Designing a minibinder against the archaeal UPF0215 protein HA245_08725

The target is UPF0215 protein HA245_08725, from Archaea.

Target sequence: MKSEIRIIGFDDCPFDKFNDKEVKIIGTIFRGGKSLDGVVSTIIAIDGIDATEKLSSLIQTTKFRPQLQAILLDGITMGGFNVIDIHVLAKTTNLPVIVVMRNLPDFQKIKNALTKLEMNDRFALMEKAGIPIKHNNIYFQCAAISKDEAKAILSLTTIHADIPEPIRIAHLIAAGITKGESSGDA

Starting binder sequence: MSSLYNFFMSDSKSPYANLEILSKEKDNEQFLKDLKELRRLREAGDREGIRKLKKEVEKRYKK

Nothing here has been measured: all structures and outcomes are computed predictions.

1. Q: What does Y16L/S23M, a pair of mutations in the binder's second helix, do to the starting design? A: The predicted effect is neutral. Tyr16 only grazes the target's Ile76, whereas leucine rests against Thr77, Ile110 and Met126. Met23 reaches the target's Ala113, where serine merely brushed Lys109. However, the binder's Leu19 loses the target's Ile110 and its Leu22 loses Phe81, so the new hydrophobic packing may just replace the old. The starting design remains the current lead.

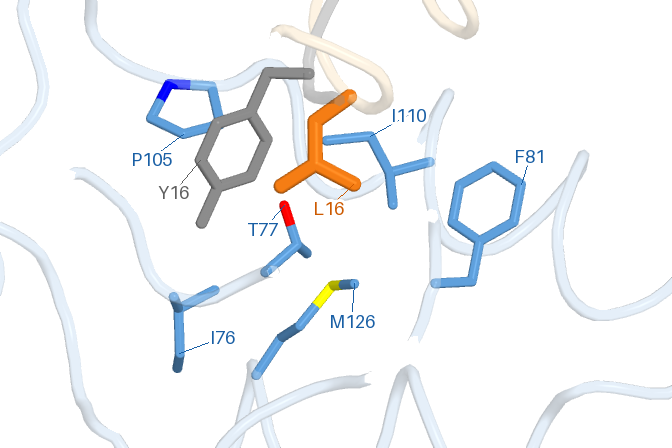
Y16L among the target's Ile76, Thr77, Ile110 and Met126, with the old side chain in gray, the new one in orange and target residues in blue. Each close-up shows one of several predicted models, with close polar atoms joined by dashes; the text goes by what most predictions agree on, which may be fewer bonds.

2. Q: How does R39Q, in the third helix, compare with the current lead? A: The modelled interaction is about as strong as before. Arg39 lies against the target's Asp47 and Met119, and the shorter, uncharged glutamine makes only glancing contact with these, Phe81 and Leu117. Elsewhere, the binder's Asp11 gains a salt bridge to the target's Lys179. Arginine seems dispensable here, but with nothing gained overall it stays.

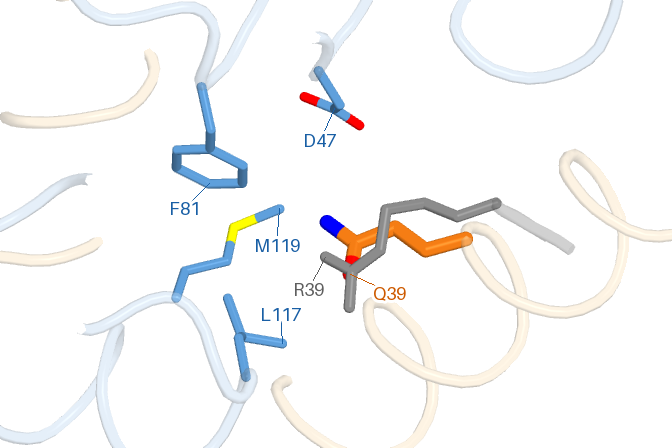
R39Q with the target's Asp47, Phe81, Leu117 and Met119.

3. Q: What comes of reversing a charge in the second helix with E20R? A: Predicted binding is essentially unchanged. Glu20 has no consistent partner on the target, and arginine only skims Asn103, probably too lightly for the charge to matter. The binder's Leu22 picks up the target's Leu114, while its Arg39 comes close to the similarly charged Arg122. The mutation is dropped.

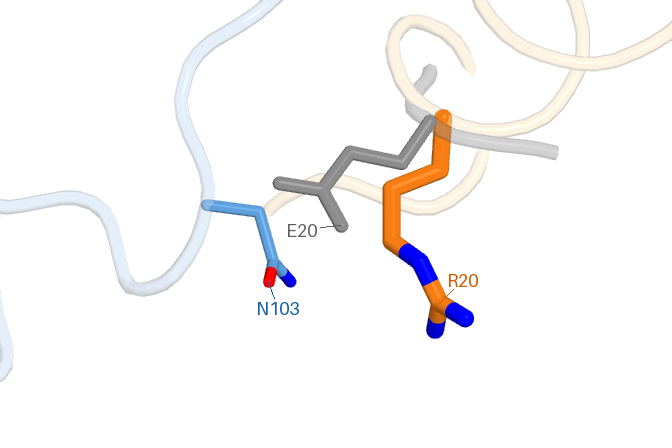
E20R near the target's Asn103, with the old binder overlaid on the new pose.

4. Q: What about Y16I on its own? A: It is predicted neither to boost nor to diminish binding. Isoleucine trades tyrosine's faint contact with the target's Ile76 for packing against Ile110. As in the first variant, the binder's Asp11 gains the target's Pro14 and Lys179, while its Leu22 comes away from Phe81. An aliphatic side chain at position 16 appears to rearrange the contacts without net benefit, and the current lead stands.

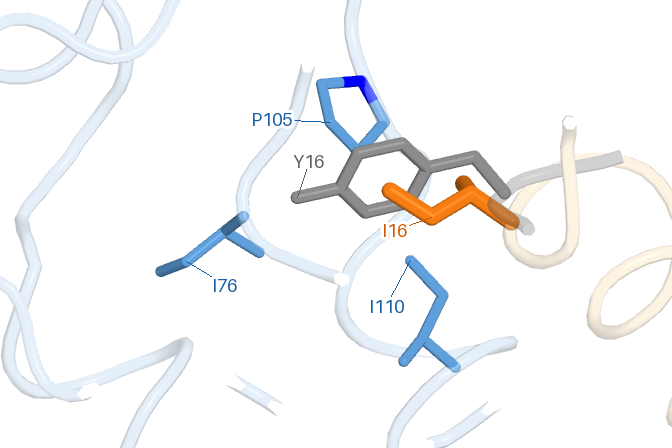
Y16I beside the target's Ile76, Pro105 and Ile110.

5. Q: How does the binder respond to E25D/R42Y, in its second and third helices? A: The predicted effect is strongly negative, and the variant has no reliable docked position. Glu25 had no regular contact with the target, but Arg42 formed a salt bridge with the target's Asp47 and a hydrogen bond to the backbone of Lys17. Tyrosine lacks the charge needed for that bridge, which makes R42Y the likelier cause. Still, aspartate is less comfortable in a helix than glutamate, and neither mutation is tested alone. Both are discarded.

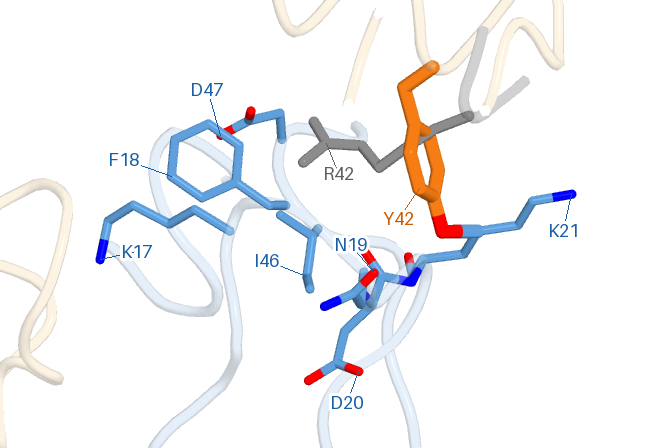
R42Y with the target's Lys17, Phe18, Lys21, Ile46 and Asp47.

6. Q: What happens with K54V, in the fourth helix? A: The modelled interaction gets much weaker, to the point that the binder cannot be placed with confidence. In the current lead, Lys54 lies against the target's Phe18. Lysine has a long hydrocarbon stem that can cover an aromatic ring, while valine is short and branches near the backbone. Lost reach or a less stable helix could be responsible, though there is no dependable structure to check. Lys54 stays.

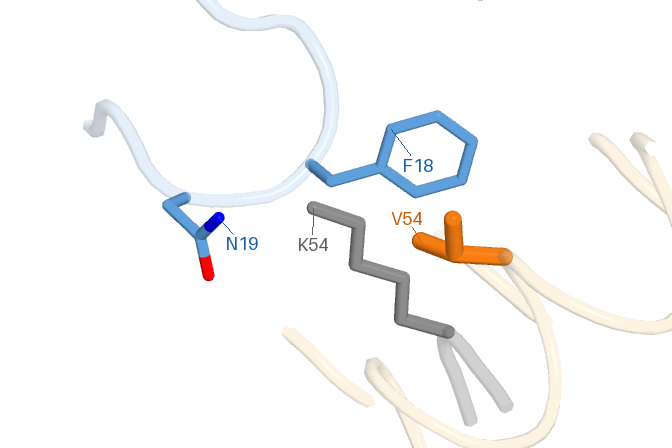
K54V next to the target's Phe18 and Asn19.

7. Q: How does a polar residue fare at position 16, with Y16Q? A: This mutation is predicted to boost binding. Where tyrosine hardly engaged the target, glutamine packs against Met101 and hydrogen-bonds to the backbone of Asn103. Leucine and isoleucine cannot form such a bond, which suggests that the site rewards a flexible side chain with a polar tip. The binder's Leu22 and Arg42 also gain the target's Leu114 and Lys21, respectively, although its Arg39 nears the positive Arg122. This variant becomes the current lead.

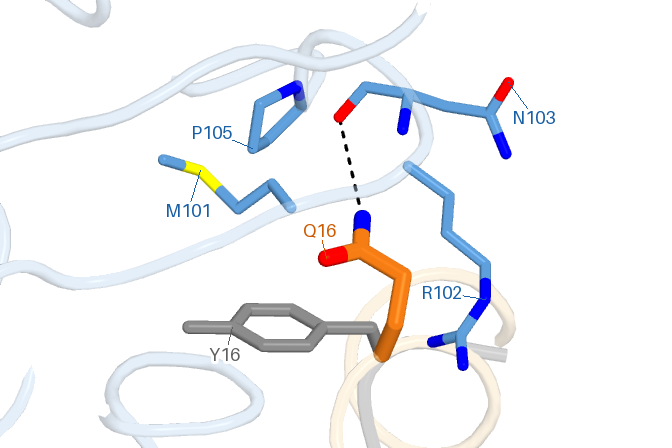
Y16Q with the target's Met101, Arg102, Asn103 and Pro105, the old binder superimposed on the new pose.

8. Q: With Gln16 in place, what does S23A do? A: It makes no real difference to the modelled interaction. Ser23 now rests against the target's Lys109, and alanine does the same. The serine hydroxyl apparently adds little to this contact, and the current lead is retained.

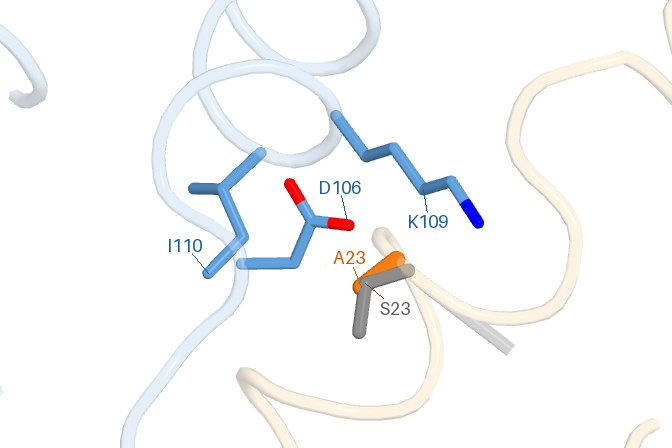
S23A near the target's Asp106, Lys109 and Ile110.

9. Q: What is the effect of adding a hydroxyl in the first helix with F7Y? A: The predicted effect is positive. Both phenylalanine and tyrosine pack against the target's Lys17 and hydrogen-bond to it through their own backbone. No new contact appears, and the binder's Arg42 even loses its packing with the target's Lys21, so the contacts leave the gain unexplained. Tyr7 joins Gln16 in the current lead.

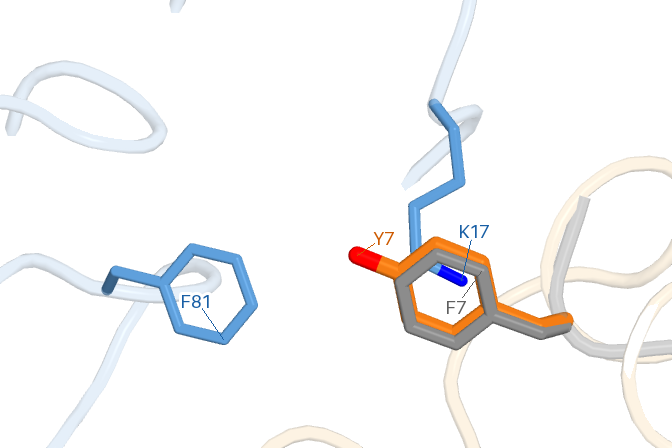
F7Y with the target's Lys17 and Phe81.

10. Q: How does P15M, early in the second helix, turn out? A: It is predicted to diminish binding sharply. The binder's Pro15 sits against the target's Asp12 and Asp74, whereas methionine lies on Gly75 and Thr77. In the preceding binder loop, Asp11 loses its packing on the target's Phe15, and Ser12 loses its hydrogen bonds to that residue's backbone. New contacts with the target's Asp11, Lys17 and Phe18 do not compensate. Proline's compact, rigid ring probably both fits the site and holds the loop in position, and it is kept.

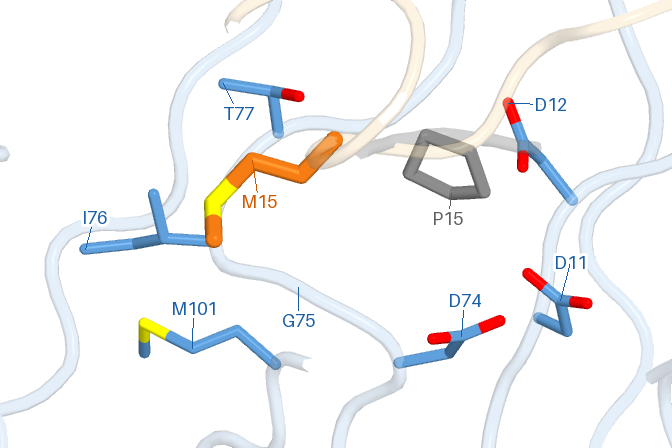
P15M among the target's Asp12, Asp74, Gly75 and Thr77.

11. Q: What follows from shortening a second-helix side chain with L22V? A: The modelled interaction becomes far weaker. Leu22 fills a hydrophobic patch made of the target's Phe81, Ile110, Ala113 and Leu114, and valine reaches only Phe81 and Ala113. The binder's Asp11, Ser12 and Gln16 lose contacts too. Leucine's extra length plausibly helps seat the whole helix, so that shortening it is felt some distance away. The current lead keeps Leu22.

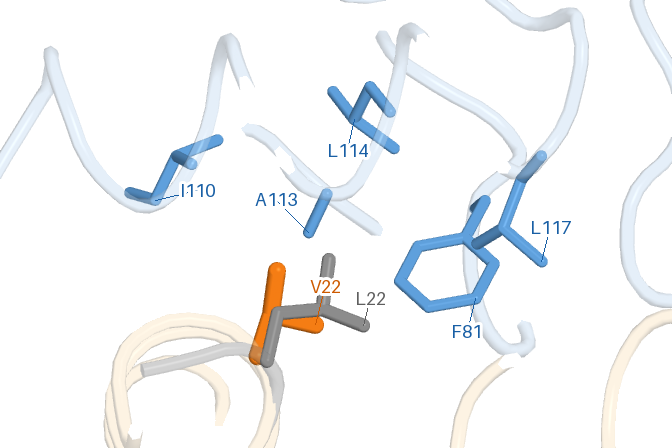
L22V facing the target's Phe81, Ile110, Ala113 and Leu114.

12. Q: And V57Y, in the fourth helix? A: The predicted effect is negative and large, with no trustworthy arrangement of the complex. Val57 is one of several binder residues gathered around the target's Phe18. A tyrosine ring is much bulkier and may crowd that site or disturb the binder's own fold, although this is only an inference from the current lead's structure. The variant is set aside.

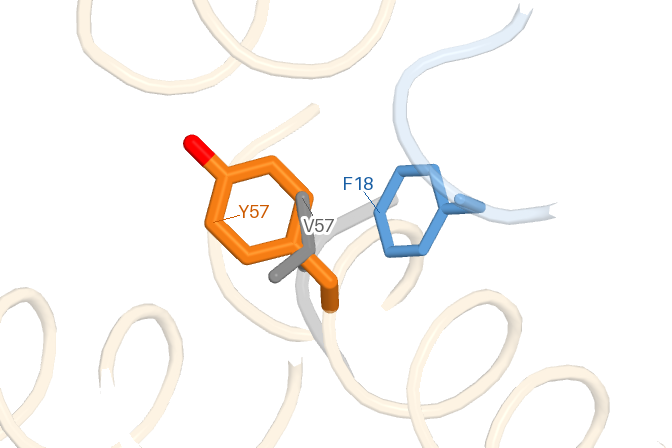
V57Y beside the target's Phe18.

13. Q: What do the two loop mutations D11P/K26S do together? A: The modelled interaction gets stronger. The binder's Asp11 packed against the target's Phe15 and Lys179, and proline keeps only Lys179. Ser26 settles against the target's Lys109, where Lys26 had no lasting contact. Proline may stiffen its loop, and serine removes a positive charge near a target lysine, but the credit cannot be divided between them.

The binder's Ser10 and Glu20 also gain hydrogen bonds to the target's Lys17 and Asn103, and its Pro15 reaches Thr77. In exchange, the binder's Ser12 gives up one hydrogen bond, while Leu22 and Ser23 loosen from the target's Ile110 and Lys109. Both mutations enter the current lead alongside Tyr7 and Gln16.

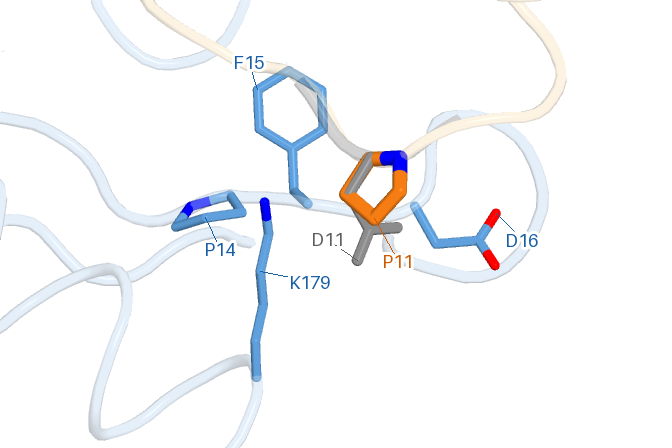
D11P with the target's Pro14, Phe15, Asp16 and Lys179.

14. Q: How does L22N, a polar swap of similar size, compare? A: Predicted binding is greatly diminished. Leucine packs against the target's Phe81, Ala113 and Leu114, while asparagine holds no stable contact at all. The binder shifts on the target, rearranging its hydrogen bonds to Lys17 and losing the backbone pairing between its Ser12 and the target's Phe15. Taken with L22V, this suggests that the position needs both reach and hydrophobic character. The mutation is rejected.

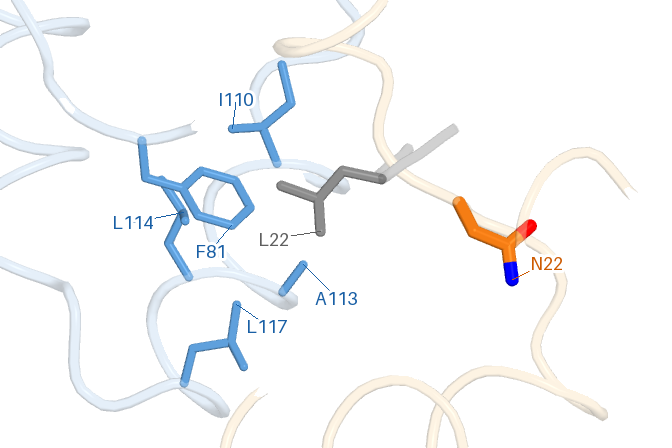
L22N facing the target's Phe81, Ile110, Ala113 and Leu114.

15. Q: What does exchanging isomers with I50L do in the fourth helix? A: The predicted effect is negligible. Ile50 packs against the target's Phe18, which leucine touches only lightly, and the binder's Ser10 loses its backbone hydrogen bond to the target's Lys17. The other residues around Phe18 may be enough to hold it through so conservative a change. Ile50 is retained.

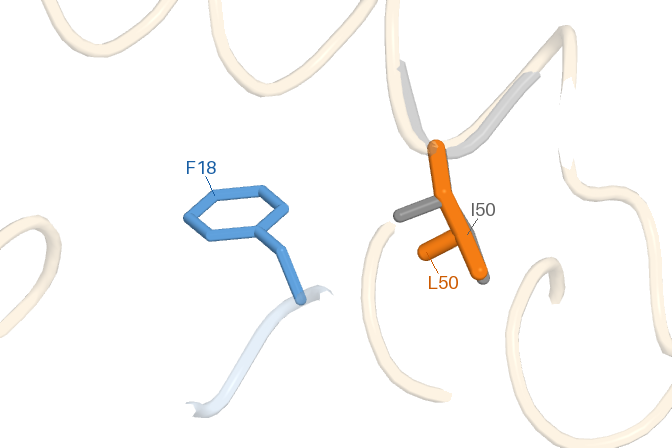
I50L next to the target's Phe18.

16. Q: How does L19V, in the second helix, fare? A: The modelled interaction holds about steady. Leu19 contacts the target's Thr77, Ile110 and Met126, and valine keeps the first two. Meanwhile, the backbone of the binder's Pro15 gains a hydrogen bond to the target's Thr77, perhaps offsetting the loss. The same substitution was costly at position 22, so these neighboring leucines seem to differ in how much their length matters. The current lead is unchanged.

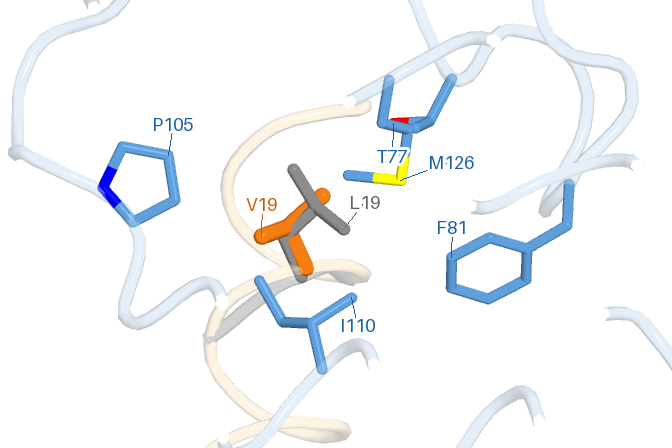
L19V among the target's Thr77, Phe81, Ile110 and Met126.

17. Q: What does S23A do now that the current lead carries Tyr7, Pro11 and Ser26? A: Once again, the predicted effect is neutral. Serine and alanine alike only brush the target's Asp106, Lys109 and Ile110, so there is little contact to gain or lose. Ser23 stays.

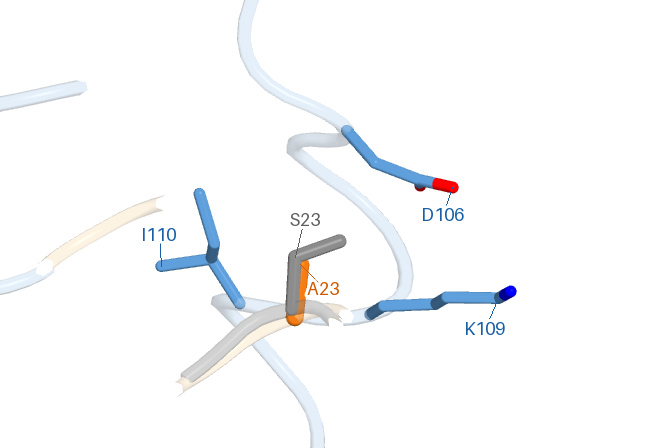
S23A beside the target's Asp106, Lys109 and Ile110.

The best design overall comes from variant 13 and carries F7Y/D11P/Y16Q/K26S. Its interface is modelled with confidence, and it is predicted to bind much more strongly than the starting design.

Final binder sequence: MSSLYNYFMSPSKSPQANLEILSKESDNEQFLKDLKELRRLREAGDREGIRKLKKEVEKRYKK

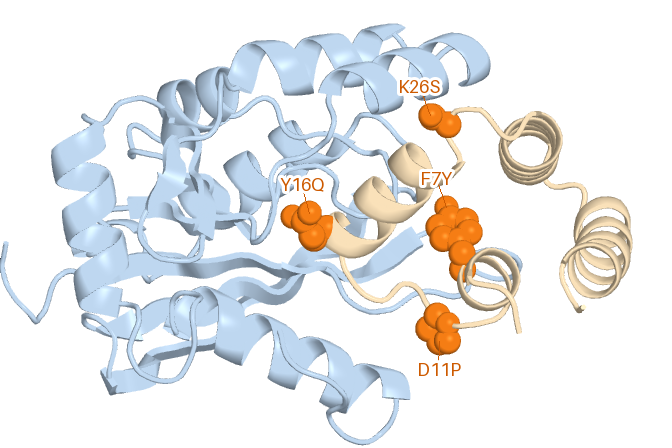
The whole final complex, with the target in pale blue, the binder in pale orange and the side chains that differ from the start as orange spheres.

So what does this target want from a binder? The predictions favor covering two hydrophobic sites. The target's Phe18 is surrounded by the binder's Phe8, Leu38, Ile50, Lys54 and Val57, with a long side chain preferred at 54 and a compact one at 57. The patch formed by the target's Phe81, Ala113 and Leu114 favors leucine at binder position 22. Beside it, the binder's Leu32 and Leu35 cover the target's Leu117, and its Glu29 and Lys36 form salt bridges with Lys116 and Glu118, though none of these four is varied.

Around those sites, the predictions favor a rigid proline at binder position 15, glutamine at 16 to reach the backbone of the target's Asn103, tyrosine at 7 against Lys17, and Pro11 with Ser26 as a pair. Arg42 is probably worth keeping for its bonds to the target's Asp47 and Lys17. Binder positions 19, 20, 23, 39 and 50 tolerate the substitutions tried, without benefiting from them.

The changes to avoid, on these predictions, are a shorter or polar residue at 22, methionine at 15, valine at 54, a bulky ring at 57 and the E25D/R42Y combination.